# Mutating a nanobody against a FeoA-like protein

The target is a ferrous iron transporter FeoA-like domain-containing protein from Campylobacterota.

Target sequence: MKITETKIGENYTVVKLHTQGSLRQRFISFGILKGVTIRYMGRTSLKGTYEIRVGKMSIALREQEANKIEVKKYEND

Starting nanobody, numbered sequentially along the chain: EVQLVESGGGLVQPGGSLRLSCAASGFTISDDDMAWFRQAPGKEREFVAESDPSGNTDYGASVVGRFTMSRDDSKNTVYLQMNSLRAEDTAVYYCAALIDASDGIYRLYWGQGTLVTVSS

All structures and outcomes here come from computation, not experiment.

## Candidate 1

Mutating the binder's Asp33 to Gln, Glu50 to Asp, Leu98 to Phe and Tyr106 to Thr appears to impair predicted binding severely. No reliable complex emerges, so any explanation is an inference. Asp33 forms a salt bridge with target Lys47, which neutral Gln cannot replace, and Thr is probably too short to copy Tyr106's packing against target Lys47, Thr49 and Ala60. The starting design remains the current lead.

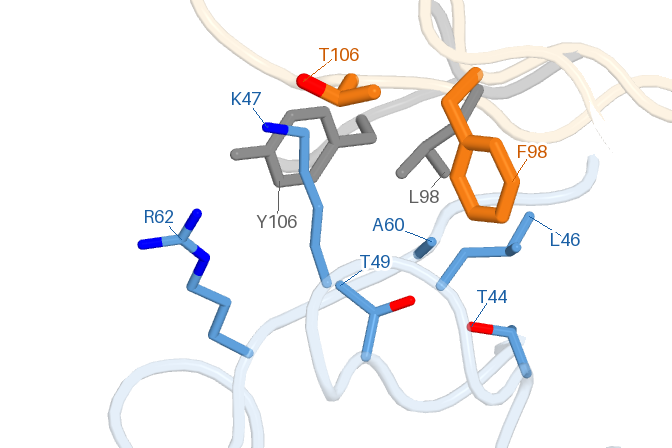
Tyr106 to Thr and Leu98 to Phe, overlaid on the earlier pose, with old side chains gray, new ones orange and target residues including Leu46, Lys47 and Ala60 blue. Dashes in these pictures mark polar contacts in a single prediction; only those that persist from model to model count as bonds in the text.

## Candidate 2

The predicted affinity conferred by Leu98 to Pro, Ser102 to Lys, Ile105 to Asn and Arg107 to Lys falls far below the current lead's. Ile105, in CDR3, lies against target Phe27, Phe30 and Leu61. Polar Asn suits that greasy patch poorly and proline may distort the loop, either of which could explain why the binder's placement becomes uncertain.

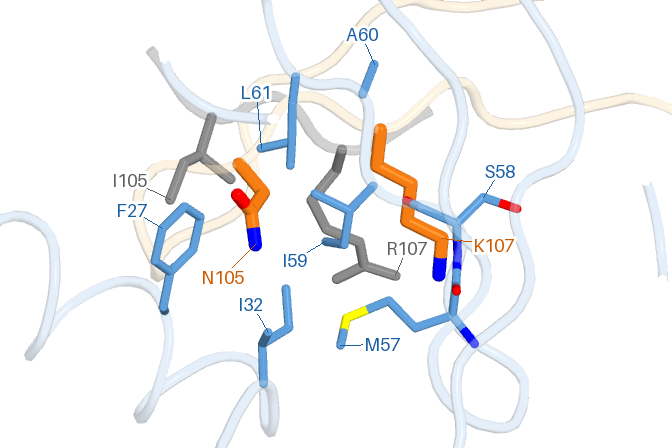
Ile105 to Asn and Arg107 to Lys, overlaid on the earlier pose near target Phe27, Met57 and Leu61.

## Candidate 3

The variant with Asp103 to Asn, Tyr106 to Arg, Arg107 to Val and Leu108 to Arg greatly underperforms the current lead in modelled binding. Tyr106 and Leu108 pair backbone to backbone with Ala60 and Ser58 on a target strand. Arginine could keep those hydrogen bonds in principle, so lost packing or added charge is the likelier problem there.

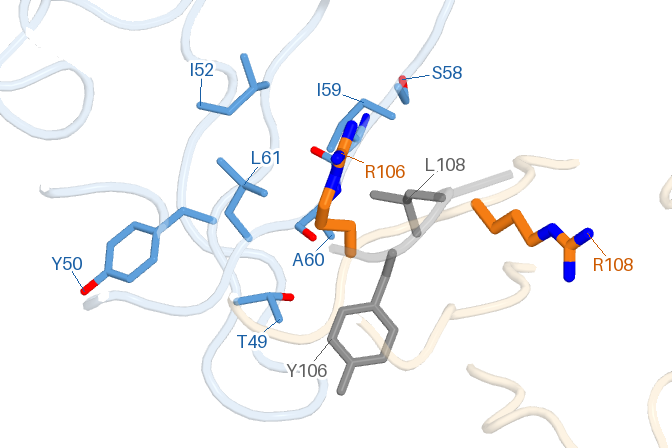
Tyr106 to Arg and Leu108 to Arg, overlaid on the earlier pose near target Thr49, Ser58 and Ala60.

## Candidate 4

Mutating Asp33 to Leu and Ile99 to Val appears to improve predicted binding. Position 33, in CDR1, gives up its salt bridge but now packs against target Leu46 as well as Lys47. Val99, like Ile99, makes no lasting target contact. Better nonpolar coverage of this target loop is a plausible cause, though neither mutation is tested alone. Both carry forward.

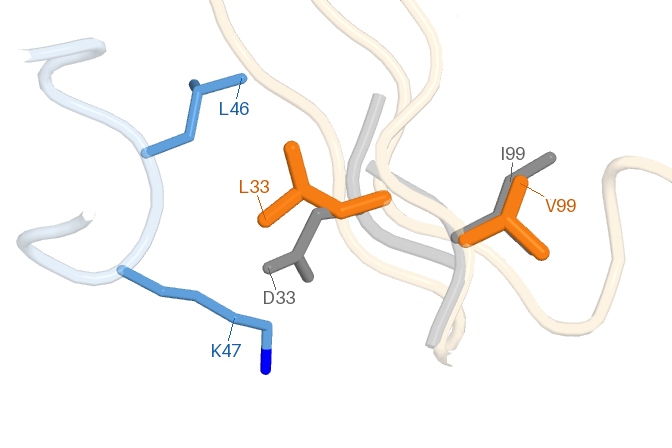
Asp33 to Leu and Ile99 to Val, with target Leu46 and Lys47.

## Candidate 5

The computed affinity conferred by Leu33 to Asp and Leu108 to Tyr trails the current lead's badly. The starting design docks with Asp33 while this variant has no dependable pose, so suspicion falls on Tyr108. Its ring may not fit where leucine meets target Glu51 and Ser58.

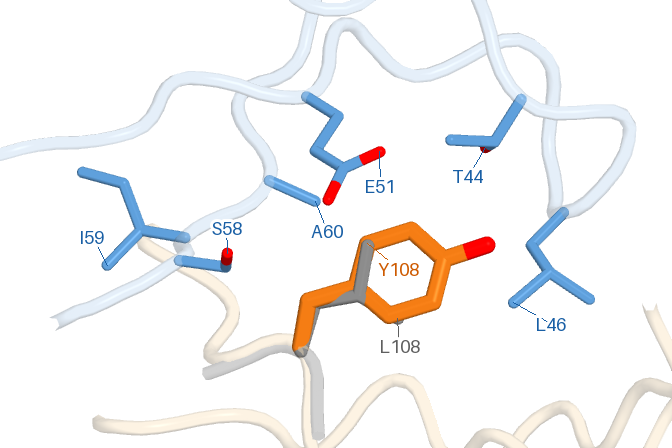
Leu108 to Tyr beside target Glu51 and Ser58.

## Candidate 6

With Glu50 to Gly, Ala101 to Val, Ile105 to Phe and Leu108 to Glu, the binder greatly underperforms the current lead in predicted binding. Gly50 removes a side chain resting on target Leu46, and Glu108 would bring a negative charge beside target Glu51. Either could hurt, but the individual effects cannot be separated.

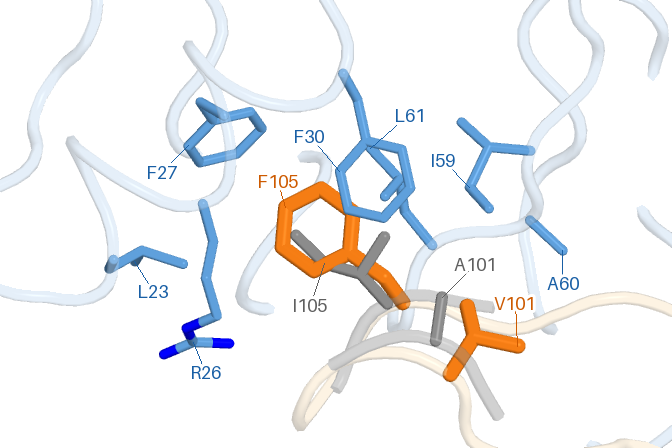
Ile105 to Phe and Ala101 to Val near target Arg26, Phe27 and Phe30.

## Candidate 7

Mutating Ala35 to Met and Leu98 to Val appears to weaken modelled binding sharply. Both original residues touch target Leu46. Met may crowd it while the shorter Val pulls away, which suggests that shape matters here as well as hydrophobicity.

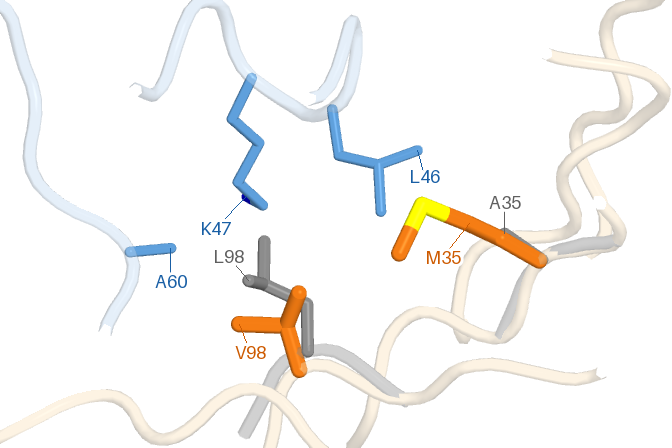
Leu98 to Val and Ala35 to Met, overlaid on the earlier pose near target Leu46 and Lys47.

## Candidate 8

The predicted affinity conferred by Asn56 to Arg, Asp58 to Lys, Asp103 to Glu and Ile105 to Phe exceeds the current lead's. Phe105 keeps isoleucine's contacts with target Leu23, Arg26, Phe27, Phe30 and Leu61 and also reaches Glu65, perhaps filling the patch more fully. Phe105 alone is therefore unlikely to explain candidate 6.

Glu103 retains a backbone hydrogen bond to target Arg26, while binder positions 56 and 58 make no consistent contact. Binder Arg45 gains a hydrogen bond to the backbone of target Met41, but Phe47 loses its packing with target Ser45, and Ser102 its hydrogen bond to target Arg26. All four mutations carry forward.

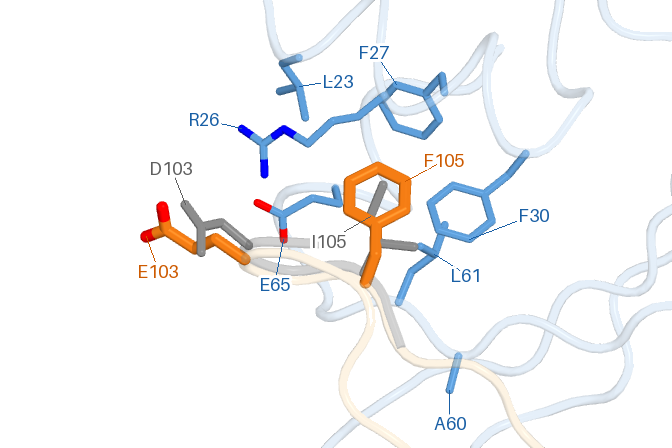
Ile105 to Phe and Asp103 to Glu near target Arg26, Phe27, Phe30 and Glu65.

## Candidate 9

The variant with Tyr106 to Phe and Leu108 to Glu falls far short of the current lead in computed binding. Phe lacks the hydroxyl that presumably bonds to target Arg62, and Glu108 again risks repelling target Glu51. Without a trustworthy pose, both explanations stay tentative.

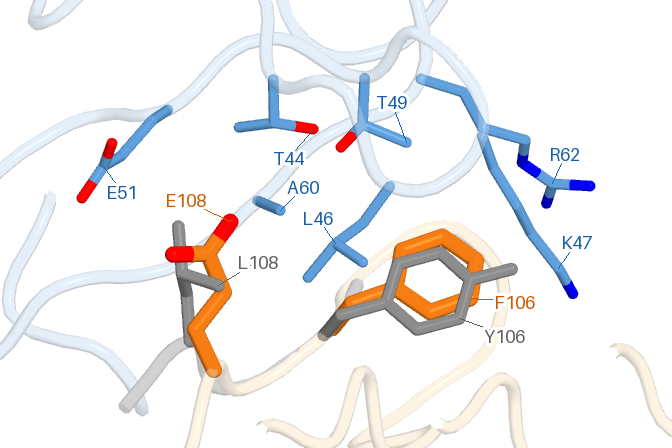
Tyr106 to Phe and Leu108 to Glu near target Glu51, Ala60 and Arg62.

## Candidate 10

Mutating Gly104 to Arg, Tyr106 to His, Arg107 to Gly and Leu108 to Glu appears to impair predicted binding heavily. Gly104 shares a backbone hydrogen bond with target Arg62, possibly in a conformation that favors glycine. Gly107 also removes the side chain lying against target Phe30 and Met57.

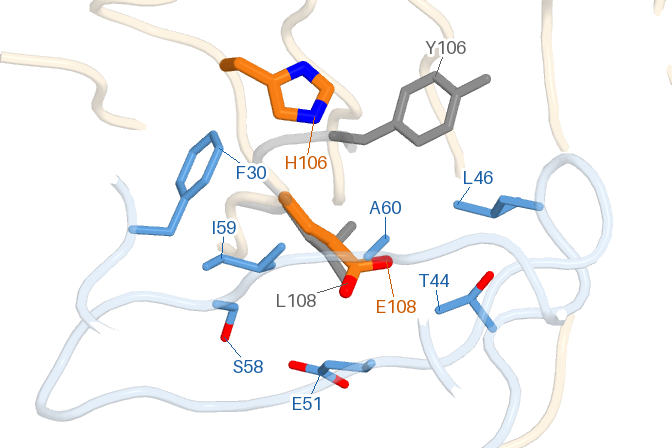
Leu108 to Glu and Tyr106 to His, overlaid on the earlier pose near target Glu51, Ser58 and Ala60.

## Candidate 11

The expected affinity conferred by Ala35 to Gly, Phe105 to Gln, Tyr106 to Trp and Leu108 to Asp lies far below the current lead's. Gln105 and Asp108 put polar groups where nonpolar side chains meet the target, and Gly35 drops the methyl touching target Leu46. Packing probably suffers in several places.

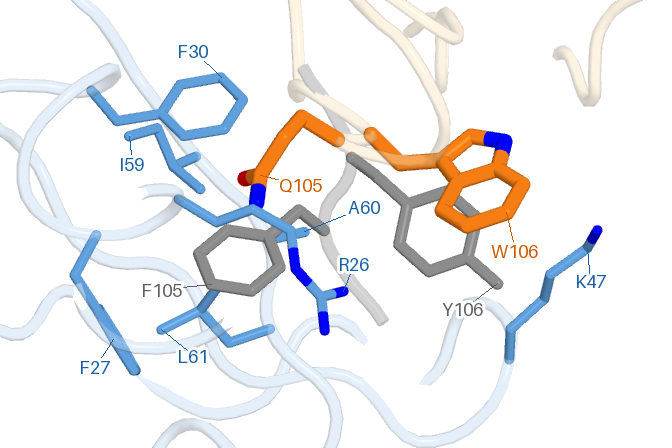
Phe105 to Gln and Tyr106 to Trp, overlaid on the earlier pose near target Phe27, Phe30 and Ala60.

## Candidate 12

With Leu33 to Met, Glu50 to Leu, Gly104 to Asp and Phe105 to Val, the binder badly underperforms the current lead in modelled binding. Val105 may underfill the hydrophobic patch, Asp104 may strain the loop, and the other mutations alter the residues surrounding target Leu46.

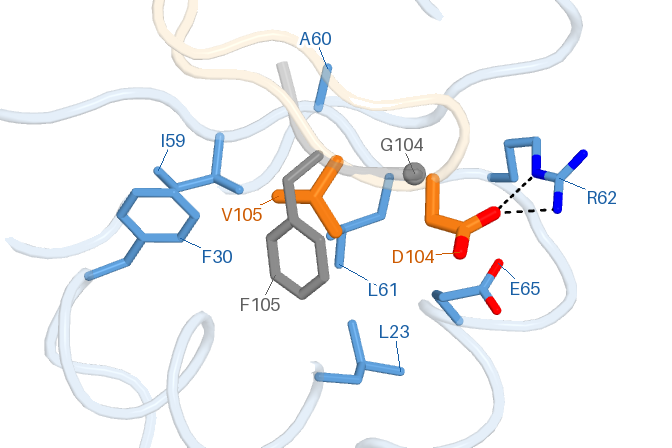
Phe105 to Val and Gly104 to Asp near target Leu61, Arg62 and Glu65.

## Candidate 13

Mutating Leu33 to Lys, Gly104 to Tyr, Phe105 to Ile and Tyr106 to Asn appears to reduce predicted binding greatly. Earlier leads tolerate Ile105, which points toward the other changes. Lys33 would face the like-charged target Lys47, and Asn106 gives up the ring that rests against that same residue.

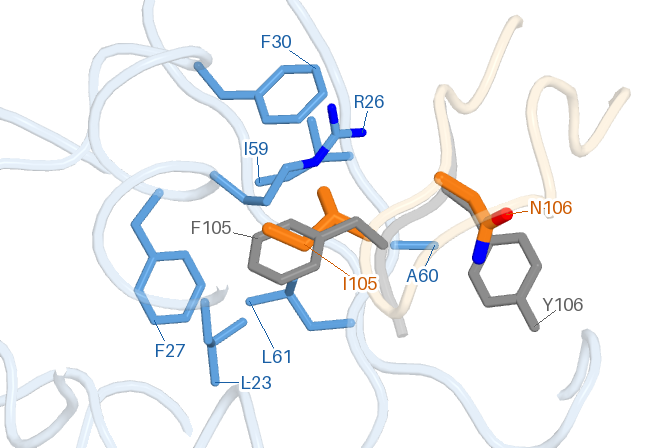
Phe105 to Ile and Tyr106 to Asn near target Phe27, Phe30 and Ala60.

## Candidate 14

The computed affinity conferred by Ser102 to Asp, Glu103 to Gln, Tyr106 to Trp and Leu108 to Gln trails the current lead's by a wide margin. Ser102 only grazes target Arg26 and Phe30, so bulky Trp106 and polar Gln108, both at strand-pairing positions, are likelier causes.

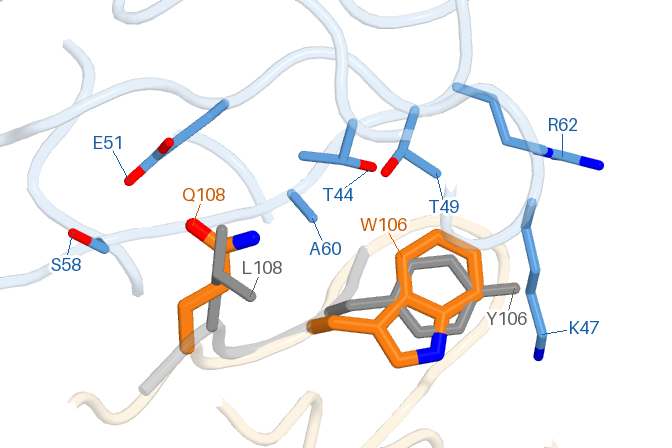
Tyr106 to Trp and Leu108 to Gln near target Lys47, Glu51 and Ser58.

## Candidate 15

The variant with Leu98 to Ser, Glu103 to Leu, Gly104 to Arg and Leu108 to Val greatly underperforms the current lead in predicted binding. Ser98 offers little surface to target Leu46 and Lys47, while Val108 may be too short to match leucine's packing against target Glu51 and Ser58.

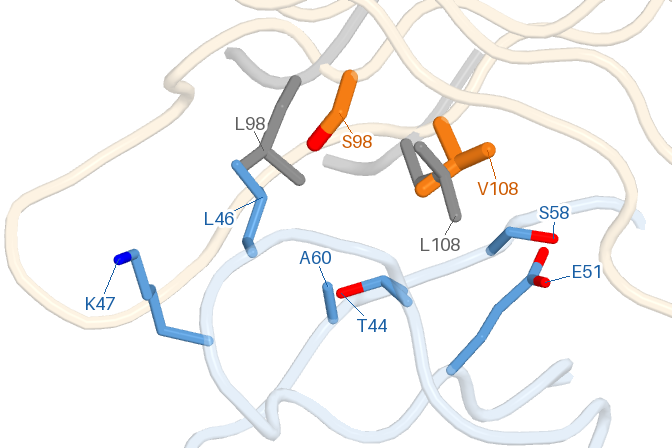
Leu108 to Val and Leu98 to Ser near target Leu46, Lys47 and Glu51.

## Candidate 16

Mutating Leu33 to Trp, Ala35 to Val, Ser102 to Arg and Gly104 to Arg appears to impair modelled binding severely. Trp33 and Val35 may crowd target Leu46, and the new arginines could be repelled by target Arg26 and Arg62.

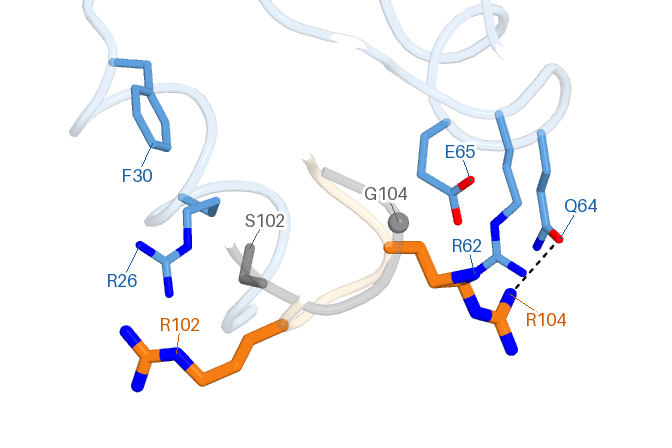
Gly104 to Arg and Ser102 to Arg near target Arg26, Arg62 and Glu65.

## Candidate 17

The predicted affinity conferred by Thr28 to Ser, Asp32 to His, Ser102 to Gly and Phe105 to Leu exceeds the current lead's. Leu105 reaches the same target residues as Phe, so an aromatic ring seems unnecessary. Binder positions 28 and 32 have no lasting target contact, and Gly102 only brushes target Arg26.

Glycine may let the loop resettle: binder Ala101 takes over from Glu103 in making a backbone hydrogen bond to target Arg26, and Glu103 now bonds to target Ser22. Binder Phe47 regains target Ser45, while the hydrogen bonds from Arg45 to target Met41 and from Tyr106 to target Arg62 disappear. These trades do not single out a cause. All four mutations carry forward.

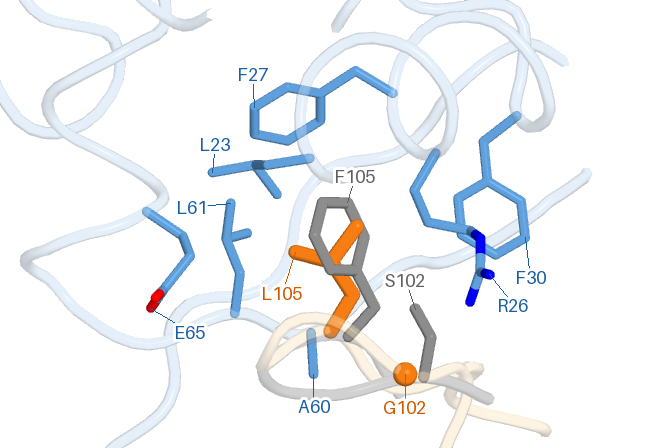
Phe105 to Leu and Ser102 to Gly near target Leu23, Arg26, Phe27 and Phe30.

## Candidate 18

With Leu98 to Gly, Leu105 to Ser, Arg107 to Trp and Leu108 to Ile, the binder falls far behind the current lead in computed binding. Small, polar Ser105 probably leaves the hydrophobic patch uncovered, and Gly98 has no side chain to lay against target Lys47.

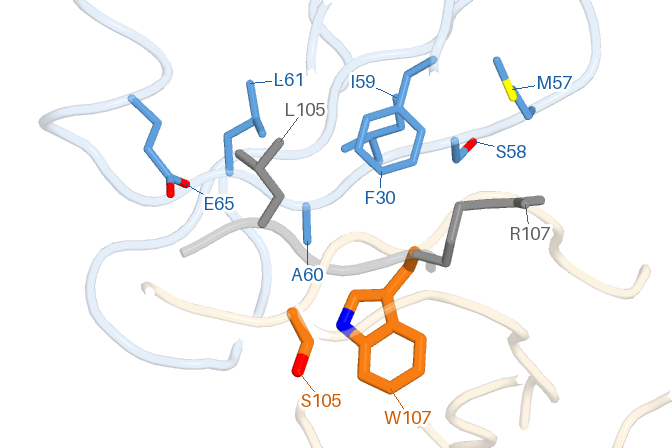
Leu105 to Ser and Arg107 to Trp near target Phe30, Met57 and Leu61.

## What the predictions favor

Candidate 17 is the best design, with a confidently modelled interface and far better predicted binding than the start.

Final sequence: EVQLVESGGGLVQPGGSLRLSCAASGFSISDHLMAWFRQAPGKEREFVAESDPSGRTKYGASVVGRFTMSRDDSKNTVYLQMNSLRAEDTAVYYCAALVDAGEGLYRLYWGQGTLVTVSS

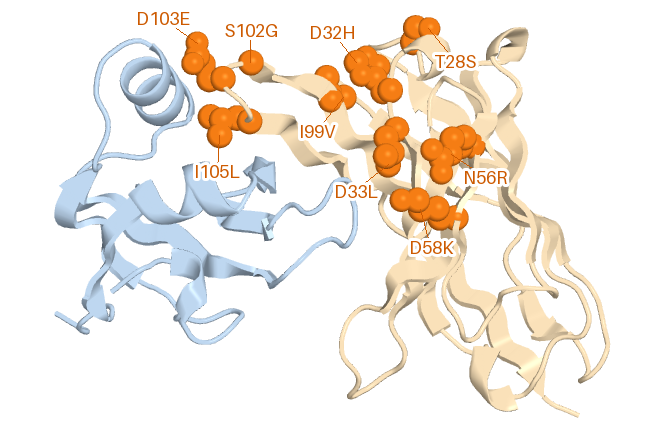
The final complex, with the target pale blue, the binder pale orange and side chains that differ from the start as orange spheres.

The predictions favor a sizeable hydrophobic residue at binder position 105, such as Leu or Phe, against target Leu23, Phe27, Phe30 and Leu61. Tyr106 and Leu108 pair with the target strand, while Arg107 covers target Phe30 and Met57. The target's Leu46 and Lys47 loop suits leucines at binder positions 33 and 98 and a small Ala35, supported by Phe37, Phe47 and Glu50. Target Glu51 takes a salt bridge from framework Arg45 and a hydrogen bond from Trp110.

They disfavor small or polar residues at 105, extra bulk around target Leu46 and like charges facing each other. Every candidate that changes binder Leu98, Gly104, Tyr106, Arg107 or Leu108 fares far worse, although always alongside other mutations, so keeping these residues is the cautious choice.